EthR is a bacterial transcriptional regulator of the helix-turn-helix class. The site considered here is a largely helical surface on which nonpolar side chains are bordered by charged ones.

The target sequence is: MTSSSLSRMPRKDALQNRAHILDVAGRAIGESGVDVSMDAIAKLAGVGSATLYRHFPTRDALLVALLAPHHERLHRDKAAIEAAGGDSGRMLERWIDALGDWMRAYDGLPEPLRAGWSVTASPFKSTCDGIIESTEGFLRAAQRDGFARPTASATDIFLGSLAVAWASGRSAARTDTRDRLRDLLRNGWSANEAEAAGGSGTAGEHHPAQTGDR

The starting design is a 64-residue minibinder: MSREEKAYKTLKEVAKELGIDEETFLKIADKFLKLYKDKGFNPFQVLIGIALYAMEQEKAKKSS

A model of the two together, with the target as the first chain:
Amino acid sequence: MTSSSLSRMPRKDALQNRAHILDVAGRAIGESGVDVSMDAIAKLAGVGSATLYRHFPTRDALLVALLAPHHERLHRDKAAIEAAGGDSGRMLERWIDALGDWMRAYDGLPEPLRAGWSVTASPFKSTCDGIIESTEGFLRAAQRDGFARPTASATDIFLGSLAVAWASGRSAARTDTRDRLRDLLRNGWSANEAEAAGGSGTAGEHHPAQTGDR
Amino acid sequence: MSREEKAYKTLKEVAKELGIDEETFLKIADKFLKLYKDKGFNPFQVLIGIALYAMEQEKAKKSS
């Protein structure tokens, strides 16, 4: 039996409005990116601005709500990485890839994330704190095992991932530029001959063999 | 070529592809390299700096 909180749920028409607004906003933002105005969303949803702001006091609150299914996927990705195991450097790398996919859920998303990730009043603060905490966990394991630079920080990885996601969403970005940005991200945290503490930090893991063509 | 030299070359190429002029890139890179001289070079910091600069420039254009 659920608690009395179910008896305090919004009225059915209010729940239908919230779900309808999210559905409309998800399509509009999916098509045109995060810069779609709140007024445009209200018009597309057929609701007054007051109704929209009652459900979503700010654009960032709406974006956090739109991200909820993507955040649930990110939680599943974290659990899958942990369950699969393997060396902690590979686990960190897979986590950073999953984080980057999350940051690209909507075109333009990295900008409001960057603006709000460290602001106490931001709707993004709690979500970003949790993601940074998860990143710290993977990073510390990789540092203990010698796969990650001791000077790397979870905040830098988070912000570097935002930088890569932002650049990937711009029309000037080229296909090989995205691969090069991923390599830069990896190079920023990965231990190598210059950063290795007690020998090779890449023991057992090497770049794929260079092709001999040329 | 050192890890730092390879990272710097890649960062310069990326900045150009993002529409950041070379003079602006050099100012950002020089500022971050000076800030991290005693801590060692970290390509994350320069990449973050480039992206933050570009985002702030777009934000400034939207403000009257």
């Amino acid at each position: 039996m659920t608690s009395s909180s179910l008896s305090r749920m919004p009225r059915k028409d209010a729940l239908q409005n919230r779900a309808h607004i999210l559905d409309v906003a998800g399509r509009a933002i999916g098509e045109s990116g995060v810069d779609v105005s709140m007024d445009a969303i209200a018009k597309l949803a057929g609701v007054g601005s007051a109704t929209l702001y009652r459900h979503f006091p700010t654009r960032d609150a709406l974006l956090v709500a739109l991200l909820a299914p993507h955040h649930e996927r990110l939680h599943r990705d974290k659990a899958a990485i942990e369950a699969a195991g393997g060396d902690s450097g590979r686990m960190l790398e897979r986590w950073i890839d999953a984080l980057g996919d999350w940051m690209r859920a909507y075109d333009g998303l990295p900008e409001p994330l960057r603006a709000g990730w460290s602001v106490t009043a931001s709707p993004f603060k709690s979500t970003c704190d949790g993601i940074i905490e998860s990143t710290e966990g993977f990073l510390r394991a990789a540092q203990r095992d010698g796969f990650a630079r001791p000077t790397a920080s979870a905040t830098d990885i988070f912000l570097g991932s935002l930088a890569v996601a932002w650049a990937s969403g711009r029309s000037a970005a080229r296909t090989d530029t995205r691969d090069r940005l991923r390599d830069l991200l990896r190079n920023g945290w990965s231990a190598n001959e210059a950063e290795a503490a007690g020998g090779s930090g890449t023991a057992g893991e090497h770049h794929p063999a260079q092709t001999g063509d040329r | 070529m050192s890890r730092e030299e390879k990272a710097y070359k890649t960062l310069k190429e990326v900045a150009k592809e993002l529409g950041i002029d070379e003079e602006t890139f050099l100012k950002i890179a020089d500022k971050f390299l000076k800030l991290y001289k005693d801590k060692g070079f970290n390509p994350f910091q320069v990449l973050i700096g480039i992206a933050l600069y570009a985002m702030e420039q777009e934000k400034a254009k939207k403000s009257s």

Its third helix lies along the target from D156 to W166, while its first meets target R180, L181 and L184. All structures, and the effect of every mutation, are computed rather than measured. Each step mutates the parent, the best binder design up to that point.

The first step, F41→L, alters a loop residue that only grazes target R149. With this mutation, predicted affinity stays where it was, and the parent stands. The leucine makes no lasting contact, suggesting that the ring contributes little.

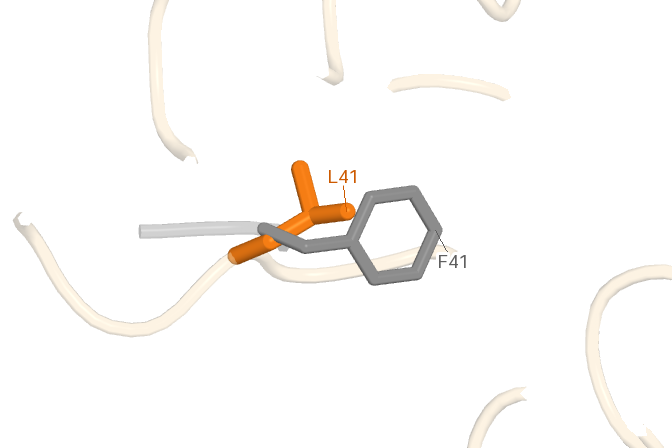
F41→L, with the old side chain gray and the new one orange; target residues, blue in other close-ups, are too distant to appear. The close-ups each come from a single predicted structure, whose polar contacts are dashed; the discussion ignores those that don't recur across predictions.

E17→F replaces a first-helix glutamate that hydrogen-bonds to target T177 and forms a salt bridge with R180. The mutant is predicted to bind more loosely than the parent and is dropped. The ring rests against target R170, which apparently does not repay the loss of those polar interactions.

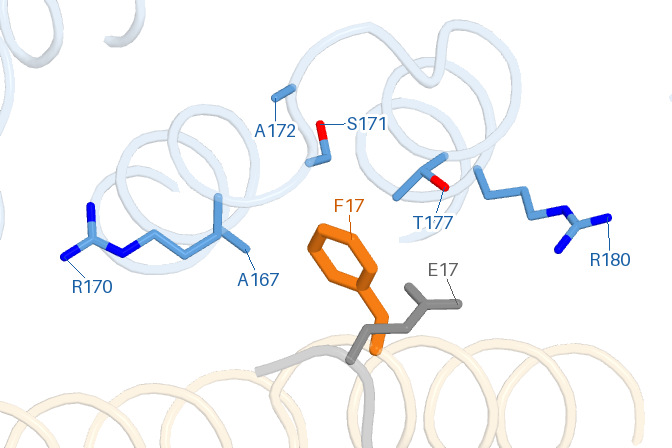
E17→F among target R170, S171, T177 and R180.

L52→F enlarges a third-helix residue lying against target R114. The predicted effect on binding is strongly positive, and the mutant becomes the parent. The phenylalanine keeps that contact and also reaches target L159 and A163, probably covering nonpolar surface that the smaller leucine leaves open.

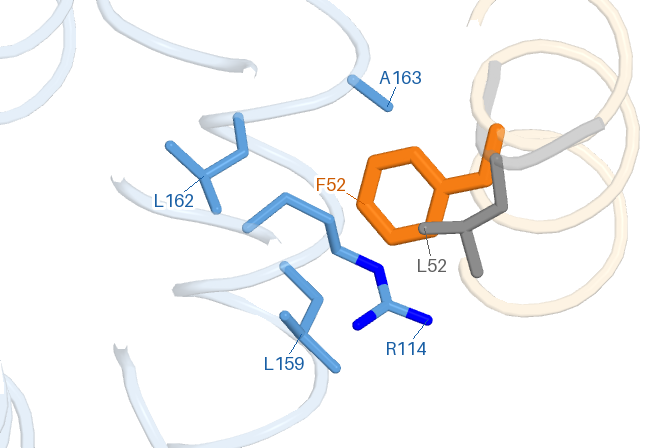
L52→F with target R114, L159, L162 and A163.

In the same helix, Q45→Y changes a hydrogen-bonding partner of target D156. With tyrosine introduced, computed affinity rises, and the mutation is carried forward. Y45 both hydrogen-bonds to D156 and lies against it, while binder K39 gains a salt bridge to D156 and a hydrogen bond to the backbone of target T151. The benefit may come from this whole network.

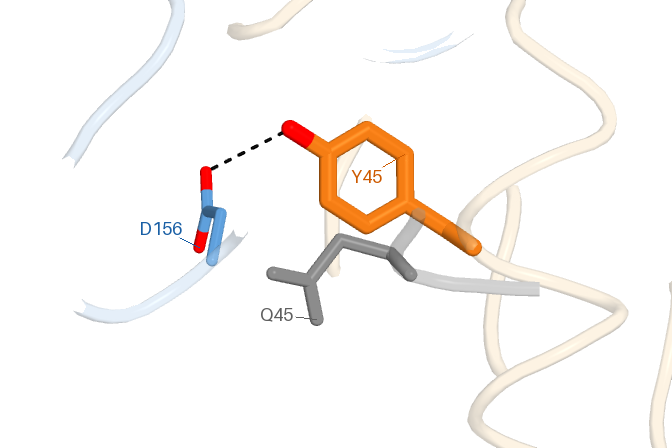
Q45→Y beside target D156.

F41→L is now applied to this parent, in which F41 has no persistent target contact. If leucine is introduced, binding is expected to stay about the same, so F41 remains. L41 also stays clear of the target, consistent with a peripheral position.

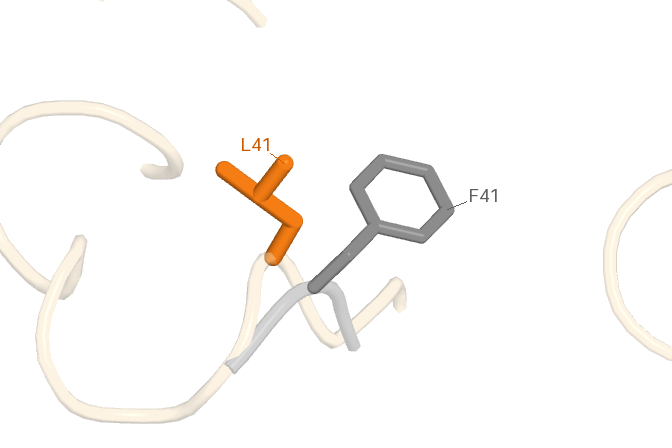
F41→L, with no target residue near enough to draw.

F44→W enlarges a third-helix ring seated against target D156, G160, L185 and G188. With this mutation, modelled affinity falls, and the parent is kept. Tryptophan reaches target I157 and W189 but leaves G160, and binder K39 loses its hydrogen bond to target T151. The larger ring may fit only by disturbing its neighbours.

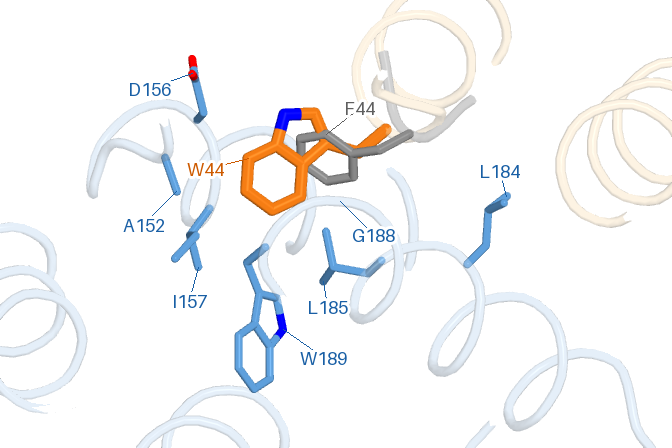
F44→W among target D156, I157, L185, G188 and W189.

E56→W removes a third-helix salt bridge to target R114. The mutant is predicted to be indistinguishable from the parent and is not adopted. Tryptophan finds no stable partner, so the bridge seems dispensable, as ion pairs exposed to water often are.

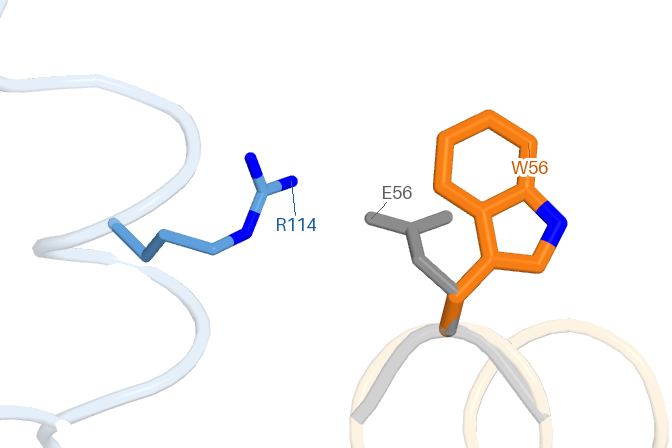
E56→W near target R114.

R3→H alters a residue at the start of the first helix that leans on target N187. The computed effect on binding is neutral, and arginine stays. Histidine hydrogen-bonds to N187 instead, apparently an even exchange.

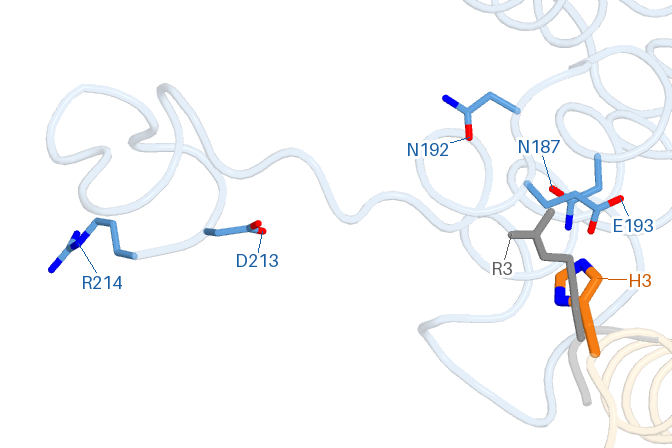
R3→H with target N187, N192 and E193.

E58→L replaces a third-helix glutamate that touches target W166 and pairs with R170. With leucine introduced, predicted affinity holds steady, leaving the parent unchanged. The W166 contact survives without the salt bridge, which suggests that the charge is not essential.

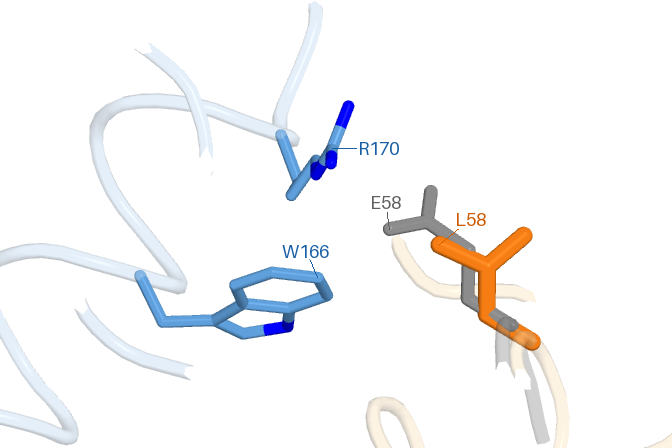
E58→L beside target W166 and R170.

Y8→F removes the hydroxyl from a first-helix residue with no consistent target contact. If this mutation is made, binding is expected to improve, and the mutant becomes the parent. F8 does not engage the target either, although binder N42 gains a hydrogen bond to the backbone of target G188 and binder L18 loses touch with target R170. Direct contacts do not explain the gain; altered packing within the binder is one possibility.

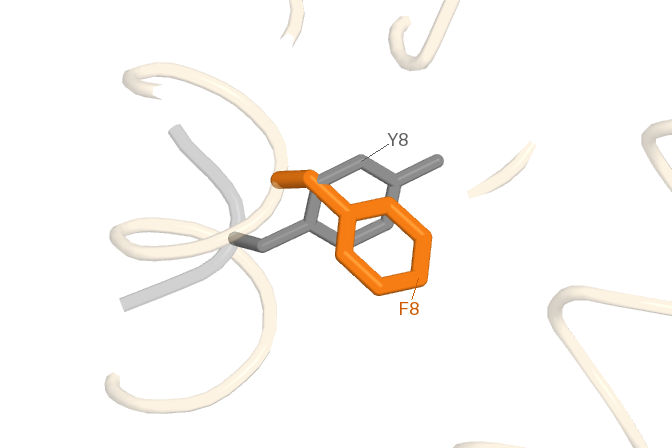
Y8→F, with no target residue in drawing range.

Y36→K changes a second-helix residue that brushes target D156. With lysine here, predicted affinity falls, and tyrosine is retained. K36 finds no regular partner, and binder K39 loses its hold on target T151 and D156. The tyrosine may therefore help to position K39.

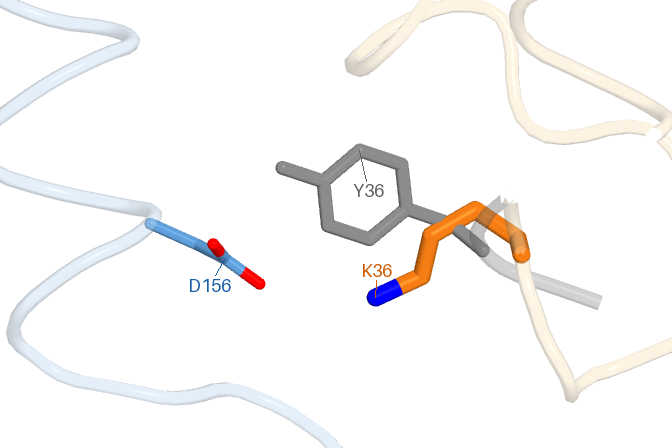
Y36→K near target D156.

E58→D shortens the glutamate, which in this parent lies against target W166 and R170 and pairs with the latter's charge. Modelled binding is indistinguishable from that of the parent, which stands. Aspartate keeps only the W166 contact, so, as with leucine, the salt bridge appears optional.

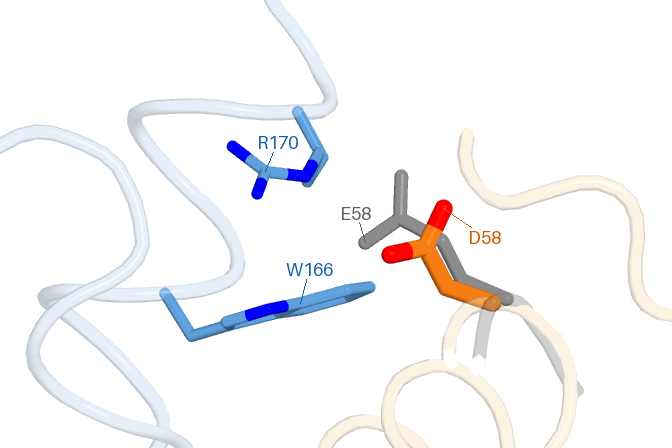
E58→D beside target W166 and R170.

P43→L replaces the proline that opens the third helix, a residue without sustained target contact. The predicted effect is neutral, and proline stays. Leucine just reaches target L184, while the first helix gains some contacts and loses others, changes that may cancel.

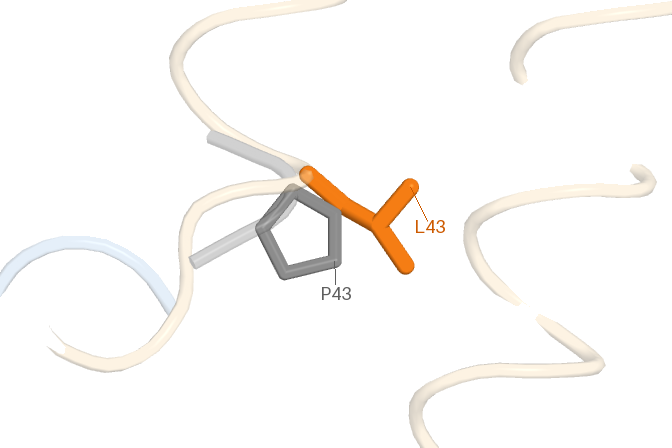
P43→L, with no target residue close enough to show.

D30→E lengthens a second-helix side chain that does not engage the target. With glutamate introduced, computed affinity holds steady, and the parent is unchanged. E30 keeps the charge and also lies outside the interface, which probably explains the result.

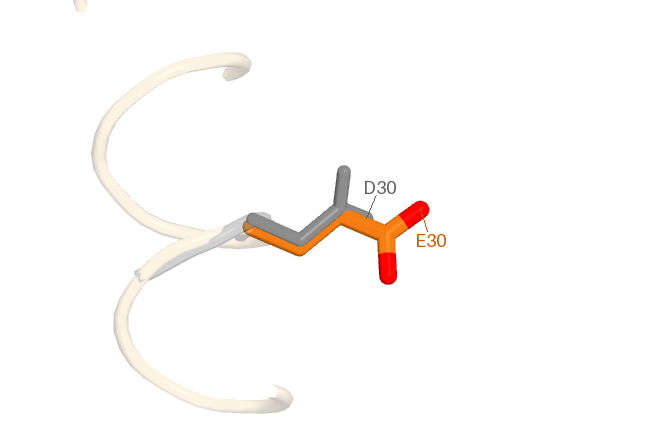
D30→E, with the target too distant to draw.

R3→Y replaces an arginine that now hydrogen-bonds to the backbone of target S190 and sits near the like charge of R149. If tyrosine is introduced, binding is expected to remain about the same, so it is not adopted. The ring lies against target N187, and other first-helix contacts rearrange. Relief of repulsion may offset the lost hydrogen bond.

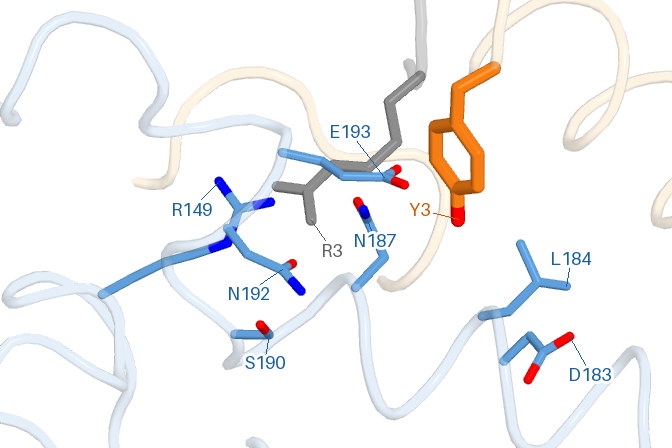
R3→Y among target R149, N187, S190 and N192.

I48→D places a charge in the third helix, where isoleucine rests on target L159 and G160. With this mutation, predicted affinity falls sharply, and the parent is kept. Aspartate pairs with target R114, the binder shifts on the site, and binder K39 parts from target T151 and D156. A carboxylate is costly to bury against nonpolar surface, and that cost probably outweighs the new salt bridge.

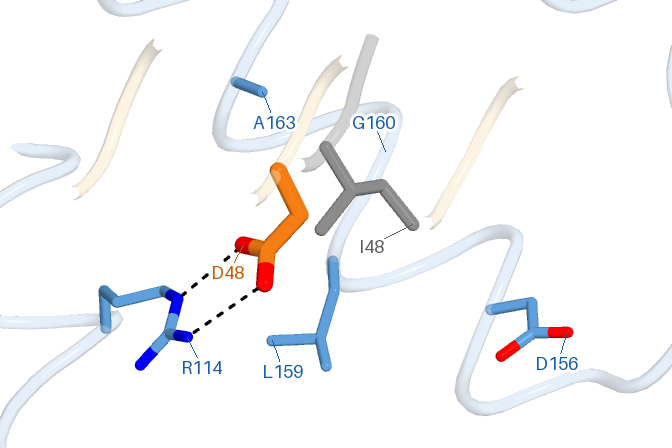
I48→D among target R114, L159, G160 and A163.

Y36→L puts an aliphatic side chain in place of the ring that skims target D156. The mutant is predicted to bind more loosely and is set aside. Leucine makes no lasting contact, and binder K39 again loses target T151, though it keeps its salt bridge. Since neither lysine nor leucine substitutes, support for K39 may depend on the tyrosine's shape or hydroxyl.

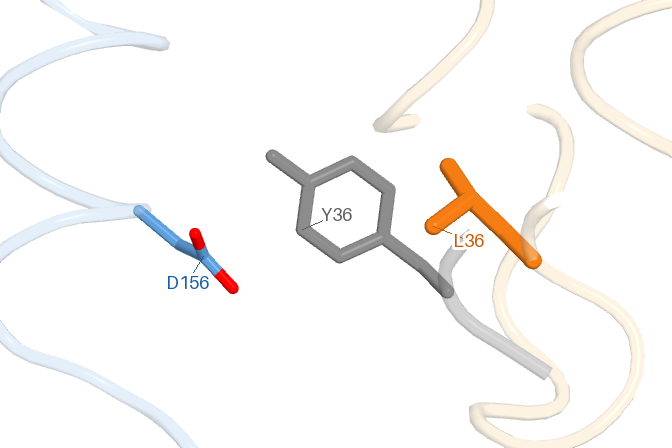
Y36→L near target D156.

A54→D adds a charge at a third-helix position touching target W166. The computed effect on binding is neutral, and alanine remains. Aspartate hydrogen-bonds to W166 and pairs with target R170, but the cost of shedding water, or the loss of some first-helix contacts, may absorb the benefit.

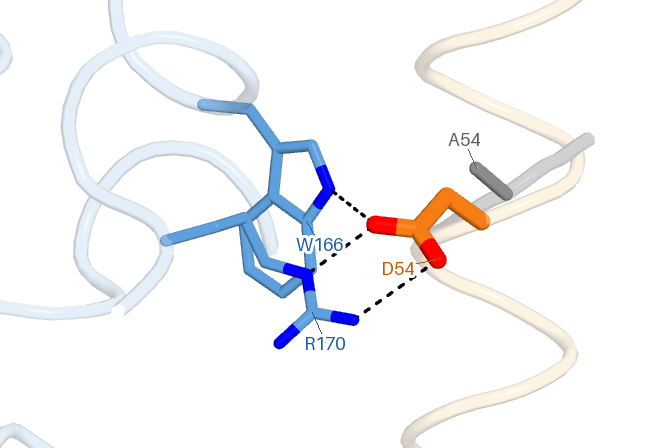
A54→D beside target W166 and R170.

The best design overall carries Y8→F/Q45→Y/L52→F and is predicted to bind far better than the starting design, with a confidently modelled interface.

Its sequence is: MSREEKAFKTLKEVAKELGIDEETFLKIADKFLKLYKDKGFNPFYVLIGIAFYAMEQEKAKKSS

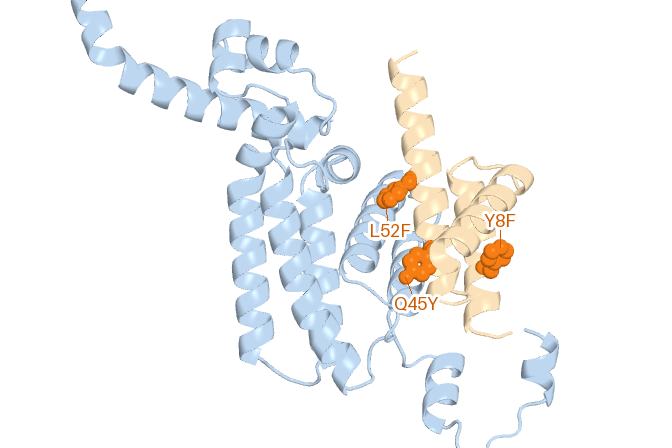
The final complex, with the target pale blue, the binder pale orange and the side chains that differ from the start as orange spheres.

The predictions favor a binder whose third helix presents a well-fitted nonpolar face to EthR. Binder position 52 benefits from a phenylalanine spanning target R114, L159, L162 and A163, position 48 suits a hydrophobic side chain over target L159 and G160, and position 44 prefers phenylalanine to the larger tryptophan. Beside this face, they favor a polar network in which binder Y45 and K39 engage target D156, with K39 also bonded to target T151 and apparently supported by binder Y36. In the first helix, glutamate is preferred to phenylalanine at position 17, near target R180, and phenylalanine to tyrosine at position 8, probably for indirect reasons.

The changes to avoid are a negative charge at binder position 48, extra bulk at 44, and loss of Y36 or E17. Binder positions 3, 30, 41, 43, 54, 56 and 58 tolerate the mutations tried, and adding or removing a salt bridge at the last three makes little difference to predicted affinity.